The binder covers a proline-rich patch of loops on an Actinomycetes 8-oxo-dGTP diphosphatase, along with a neighbouring acidic loop and the start of a helix. It is an antibody Fv, and every structure and binding effect described here is inferred by computation rather than observed.

Target sequence: MTQIVVGGAVTRGGRVLAARRLAPVPGWEFPGGKVEPGETDAQALVRELEEELGVVARVTGALPGEWPLPKPGFVLRVLLAELVPGSPEPGARDDHDALRWLTPDQLPAVDWLPQDREAAAVLADHLDPARG

Starting Fv: VH: EVQLQESGPSLVKPSQTLSLTCSVTGDSVTSDVWSWIRKFPGNKLEYMGYIHSKGKTDYHPSLKSRISITRDTSKNQHYLQLSSVTTEDTATYYCANLHKGYWGEGTLVTVSA VL: DIVLTQSPATLSVTPGDSVSLSCRASQSILDSLHWYQQKSHESPRLLIKYASELESGIPSRFSGSGSGTDFTLSINSVETEDFGMYFCQQLYSDLLTFGGGTKLEIK

Numbering runs sequentially along each chain, without an antibody scheme. Binder residues are marked VH or VL, and unmarked residues belong to the target.

## Candidate 1: VH His99Ile, VL Asp94Gln

After VH His99Ile and VL Asp94Gln, the Fv is predicted to bind far more loosely than the starting design. The CDR-H3 histidine originally rests against Val25 and Pro26, while the CDR-L3 aspartate touches Pro24 and forms a salt bridge with Arg21. Glutamine cannot supply that charge, but the mutant has no reliable pose and the two effects cannot be separated. The starting Fv remains the working design.

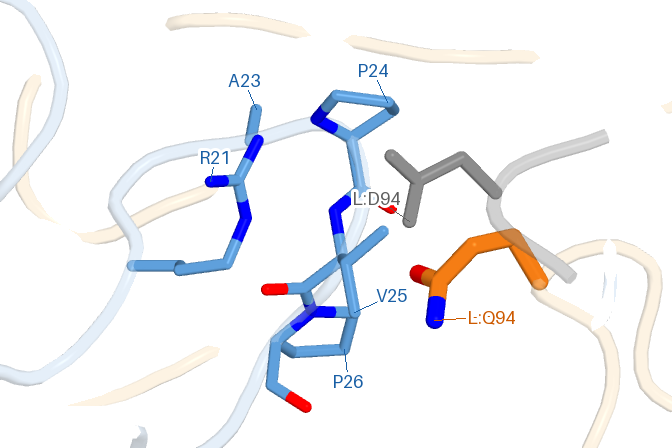
VL Asp94Gln near Arg21 and Ala23 to Pro26, with the old side chain gray, the new one orange and target residues blue. Here and below, any dashes link polar atoms that lie close in one sampled model; a bond that most other predictions lack is treated as absent in the text.

## Candidate 2: VH Tyr50Phe

VH Tyr50Phe gives a binder expected to be on par with the working design. Either ring at this CDR-H2 position lies against Ala23 and Pro24, suggesting that the hydroxyl adds little. VL Leu96 picks up a contact with Val25, but the mutation is not kept.

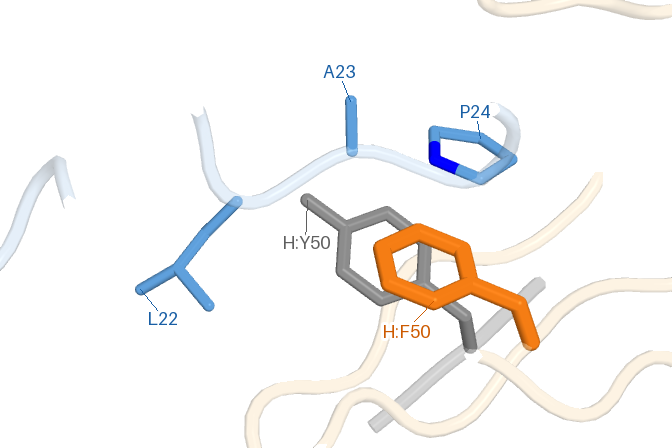
VH Tyr50Phe beside target Leu22, Ala23 and Pro24.

## Candidate 3: VL Tyr50Leu, VL Leu91Val

With VL Tyr50Leu and VL Leu91Val in place, the Fv is predicted to engage the target better than the working design does. In CDR-L2, the tyrosine only grazes Val25, and its replacement only grazes Arg117. In CDR-L3, valine preserves the packing against Val25. Smaller side chains may let the surfaces settle together, but the contacts do not really explain the gain or assign it to either mutation. Both are carried forward.

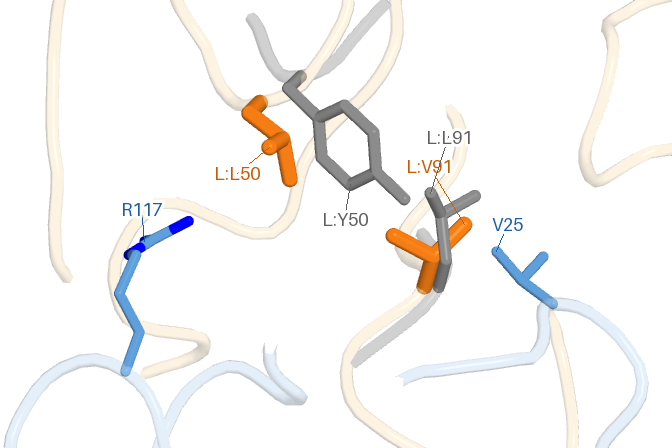
VL Leu91Val and VL Tyr50Leu with target Val25 and Arg117.

## Candidate 4: VL Asp31Glu

The Fv is altered by VL Asp31Glu, and its predicted grip stays about the same. This CDR-L1 aspartate pairs with Arg117, whereas the longer glutamate ends up near the like charge of Glu118. That looks like a poor trade, so the original salt bridge may contribute little. The working design keeps aspartate.

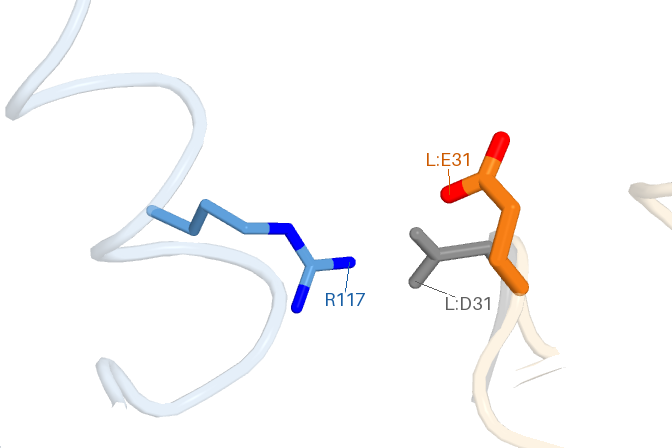
VL Asp31Glu beside target Arg117.

## Candidate 5: VL Ser32Lys

Against this target, VL Ser32Lys is predicted to be strongly favorable. Serine in CDR-L1 hardly reaches Pro114, while lysine, with its long aliphatic stem, packs against it.

The VH contacts shift too. VH His52 gains a hydrogen bond to the backbone of target Asp94, and VH His99 gains one to that of Ala23. VH Val33 trades Pro24 and Pro26 for Leu22, and VH Tyr50 lets go of Ala23. The benefit may therefore combine local packing with a reseating of the Fv. The lysine joins the working design.

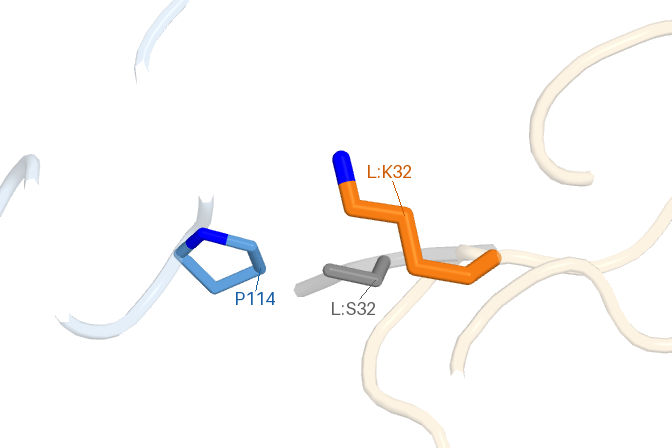
VL Ser32Lys beside target Pro114.

## Candidate 6: VH Lys56Met

After VH Lys56Met, binding is expected to be much weaker. Methionine in CDR-H2 still lies against target Asp94, but lysine's salt bridge to Asp95 is gone. Since the side chains are similar in size, the positive charge is probably what matters beside this acidic loop. Lysine stays.

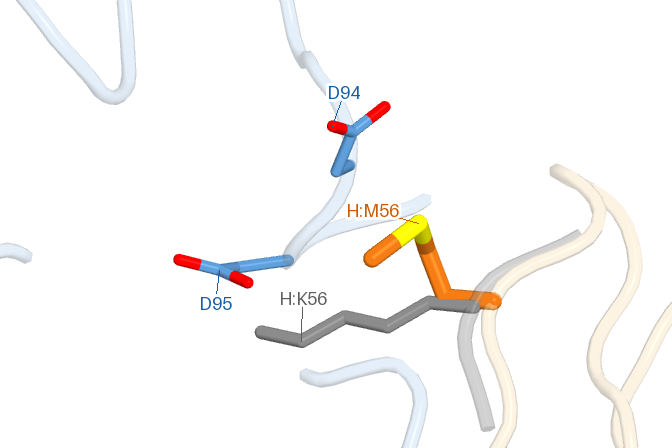
VH Lys56Met with target Asp94 and Asp95.

## Candidate 7: VH His52Ala, VH His99Asn

VH His52Ala and VH His99Asn are predicted to make a far poorer binder than the working design. Alanine in CDR-H2 gives up the packing on Leu22 and the hydrogen bond to target Asp94, and merely brushes Asp95. Asparagine bonds to the Leu22 backbone, replacing histidine's bonds to the Ala23 and Pro24 backbone and its contact with Pro26.

VH Tyr47 also loses Pro24, and VH Lys54 loses Leu22 and Arg93. A new salt bridge from VL Lys32 to Asp111 apparently cannot compensate. Either mutation could be the main cost, and neither is kept.

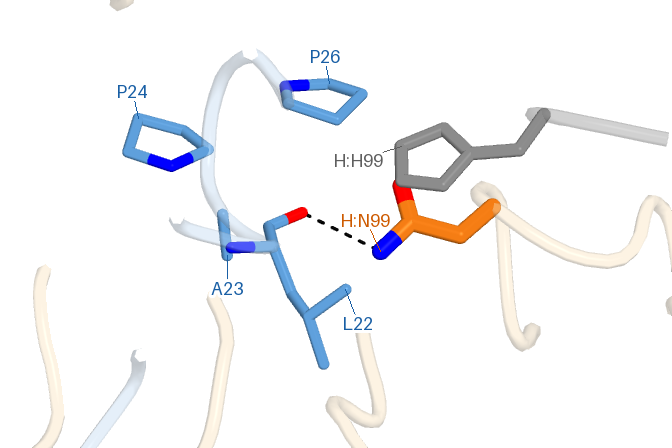
VH His99Asn with target Leu22, Ala23, Pro24 and Pro26.

## Candidate 8: VH Asp32Asn, VL Leu30Gln

With VH Asp32Asn and VL Leu30Gln in place, predicted engagement is far worse. The CDR-H1 mutation removes a charge and a faint touch on Leu22, while glutamine in CDR-L1 still meets Pro114 as leucine does. A polar amide may be a poorer partner for the proline ring, but these small contact changes do not account for so large a drop. The pair is discarded.

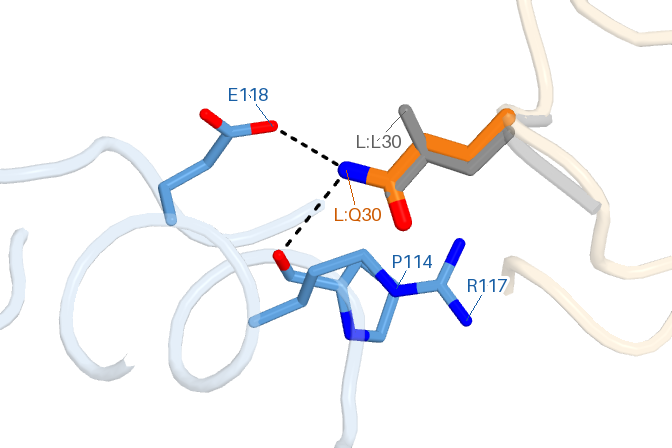
VL Leu30Gln near target Pro114, Arg117 and Glu118, with the old binder laid onto the new pose.

## Candidate 9: VL Ser93Ile, VL Asp94Val

CDR-L3 is altered by VL Ser93Ile and VL Asp94Val, and the modelled grip loosens greatly. Isoleucine packs against Pro70, which serine only skims. Valine, however, has just glancing contact with Ala23 and Pro24, whereas aspartate pairs with Arg21, lies against Pro24 and Val25, and hydrogen-bonds to the Val25 backbone.

Elsewhere, VH Val33 and VH His99 gain packing on Pro24 and VL Lys32 reaches Asp111, while VL Leu30 leaves Pro114. Losing the aspartate is a plausible cause, though it is not isolated here. Both mutations are dropped.

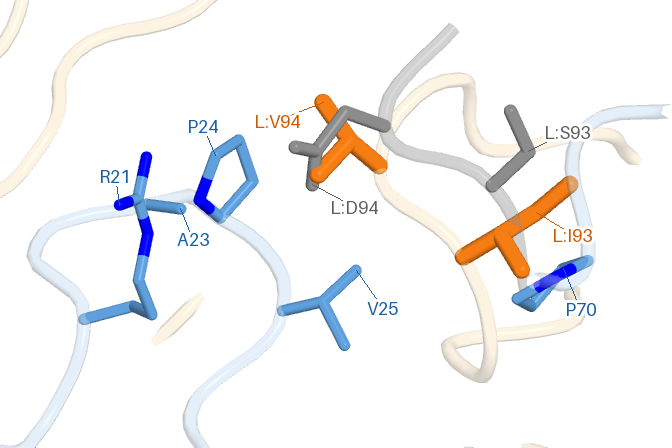
VL Asp94Val and VL Ser93Ile with target Arg21, Ala23 to Val25, and Pro70.

## Candidate 10: VH Tyr50Leu

For this target, VH Tyr50Leu is computed to be strongly unfavorable. Leucine still touches Pro24, but VH Val33 loses Ala23, VH Tyr47 loses Pro24, and VH His52 loses its bond to target Asp94. Given that phenylalanine is tolerated in candidate 2, an aromatic ring here may brace the surrounding contacts. Tyrosine is retained.

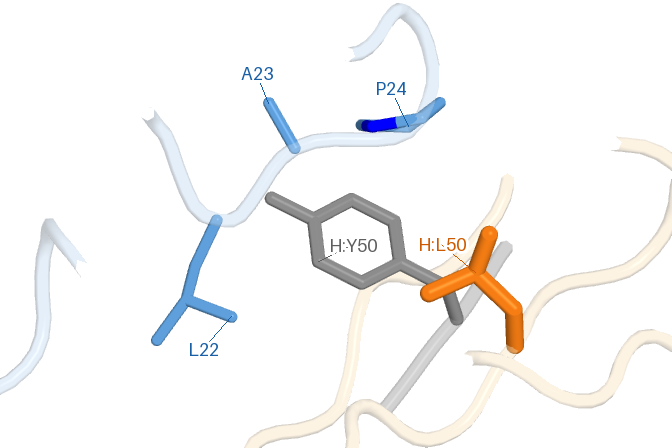
VH Tyr50Leu beside target Leu22, Ala23 and Pro24.

## Candidate 11: VH Tyr50His, VL Asp94Tyr

After VH Tyr50His and VL Asp94Tyr, the Fv is expected to bind far more loosely. A smaller, more polar ring replaces the one on Pro24, and a bulky neutral residue replaces the partner of Arg21. Either could hurt, but no dependable pose emerges to show how. The working design is unchanged.

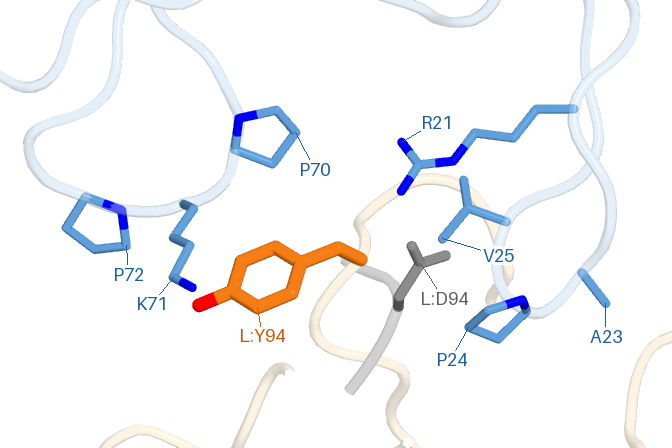
VL Asp94Tyr with target Arg21, Ala23 to Val25, and Pro70 to Pro72.

## Candidate 12: VL Val91Phe, VL Asp94Leu

VL Val91Phe and VL Asp94Leu are predicted to yield a much poorer binder than the working design. Phenylalanine adds bulk where valine now only brushes Val25, and leucine cannot reproduce aspartate's polar bonds to Arg21 and Val25. The complex cannot be modelled with confidence, so crowding and lost charge remain guesses. Neither mutation is adopted.

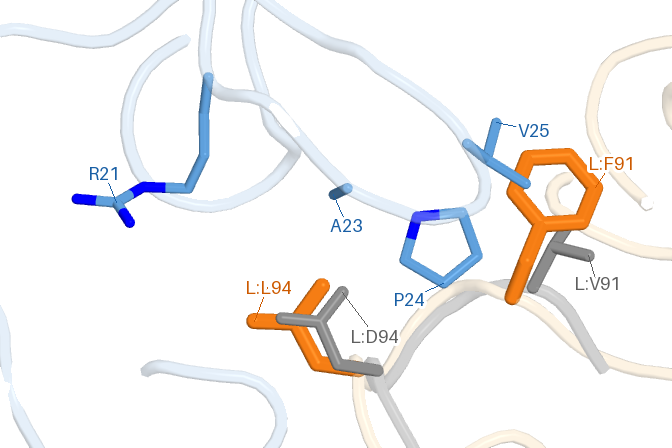
VL Asp94Leu and VL Val91Phe with target Arg21 and Ala23 to Val25.

## Candidate 13: VL Leu30Tyr

With VL Leu30Tyr in place, the target is predicted to be held better than by the working design. Tyrosine preserves leucine's packing on Pro114 and adds a hydrogen bond to Glu118. It seems to suit this helix by offering a ring to the proline and a hydroxyl to the carboxylate one turn along. The mutation is carried forward.

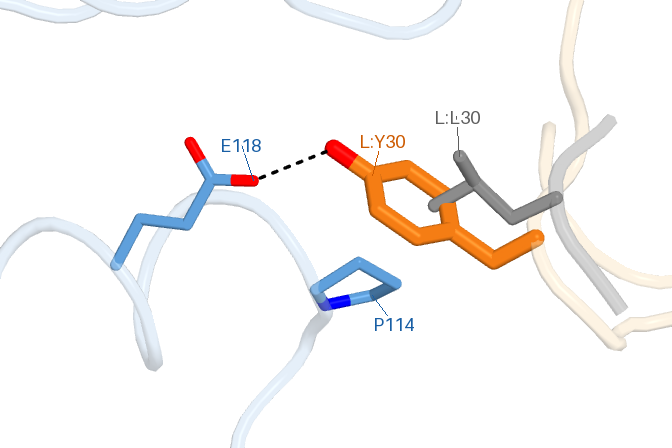
VL Leu30Tyr with target Pro114 and Glu118.

## Candidate 14: VL Asp94Ser

The Fv is altered by VL Asp94Ser, which loosens its predicted grip. Serine makes only marginal contact with Arg21 and Ala23 to Val25, losing both the salt bridge and the backbone hydrogen bond. VH Val33 also slides from Leu22 to Pro24. As a lone mutation, this points directly to the value of the aspartate, which stays.

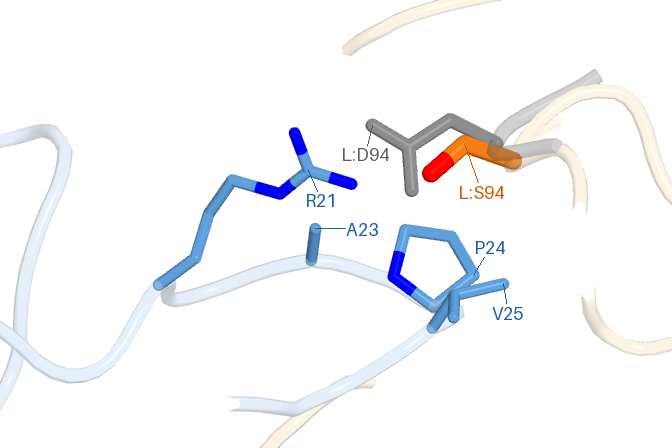
VL Asp94Ser with target Arg21 and Ala23 to Val25.

## Candidate 15: VL Asp94Asn, VL Leu96Phe

Together, VL Asp94Asn and VL Leu96Phe are predicted to be unfavorable. Asparagine keeps aspartate's packing and its bond to the Val25 backbone, but not the salt bridge. Phenylalanine, also in CDR-L3, adds Val25 to leucine's contact with Pro24.

VH Val33 moves from Leu22 to Pro24, where VH His99 gains packing and VH Tyr47 loses it. The missing charge is a reasonable suspect, although the larger ring may share the blame. The pair is set aside.

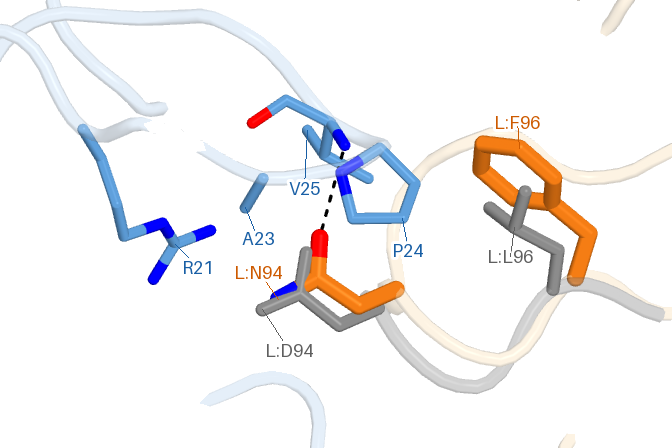
VL Asp94Asn and VL Leu96Phe with target Arg21 and Ala23 to Val25.

## Candidate 16: VL Asp94Glu

After VL Asp94Glu, the Fv is predicted to bind more loosely. Glutamate retains the Arg21 salt bridge and the packing on Val25, but loses Pro24 and the backbone hydrogen bond. VH Val33 and VH His99 gain packing on Pro24 without rescuing it. Charge alone seems insufficient, probably because the extra methylene stops the carboxylate from serving Arg21 and the backbone together. Aspartate is kept.

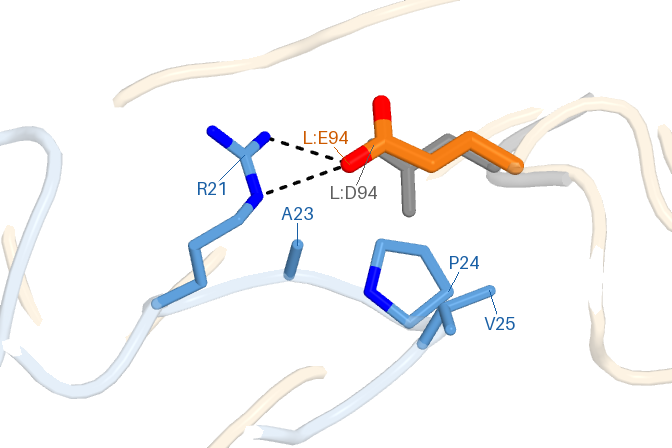
VL Asp94Glu with target Arg21 and Ala23 to Val25.

## What the predictions favor

The best design is candidate 13, which carries VL Leu30Tyr, VL Ser32Lys, VL Tyr50Leu and VL Leu91Val. Its interface is confidently modelled, and it is predicted to bind far better than the starting Fv.

Final Fv: VH: EVQLQESGPSLVKPSQTLSLTCSVTGDSVTSDVWSWIRKFPGNKLEYMGYIHSKGKTDYHPSLKSRISITRDTSKNQHYLQLSSVTTEDTATYYCANLHKGYWGEGTLVTVSA VL: DIVLTQSPATLSVTPGDSVSLSCRASQSIYDKLHWYQQKSHESPRLLIKLASELESGIPSRFSGSGSGTDFTLSINSVETEDFGMYFCQQVYSDLLTFGGGTKLEIK

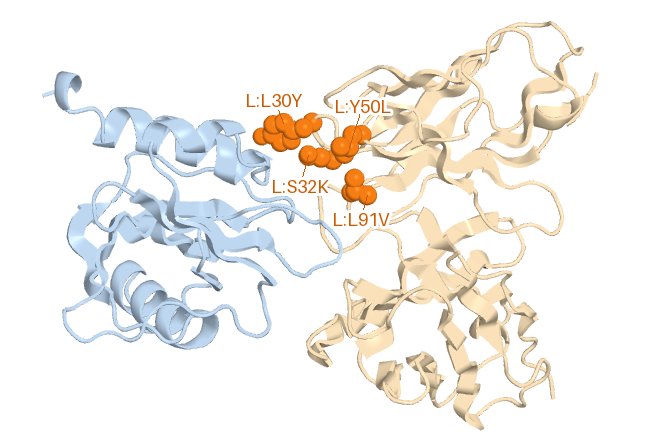
The whole final complex, with the target pale blue, the binder pale orange and side chains that differ from the start as orange spheres.

Along the target's Arg21 to Pro26 stretch, the predictions favor VL Asp94 for both its charge and its length, an aromatic tyrosine or phenylalanine at VH 50, and probably VH His99 for backbone hydrogen bonds. At the acidic loop, they favor positive VH Lys56 opposite Asp95, with VH His52 and VH Lys54 bonding to the backbone. At the helix, they favor side chains that reach Pro114: lysine at VL 32 and tyrosine at VL 30, the latter also bonding to Glu118. The smaller VL Leu50 and VL Val91 are supported only as a pair.

The changes to avoid, on these predictions, are neutralizing VH Lys56, trading the VH 50 ring for leucine, replacing both contacting VH histidines together, and combining VH Asp32Asn with VL Leu30Gln. Most consistently, every candidate that replaces VL Asp94 is predicted to bind worse.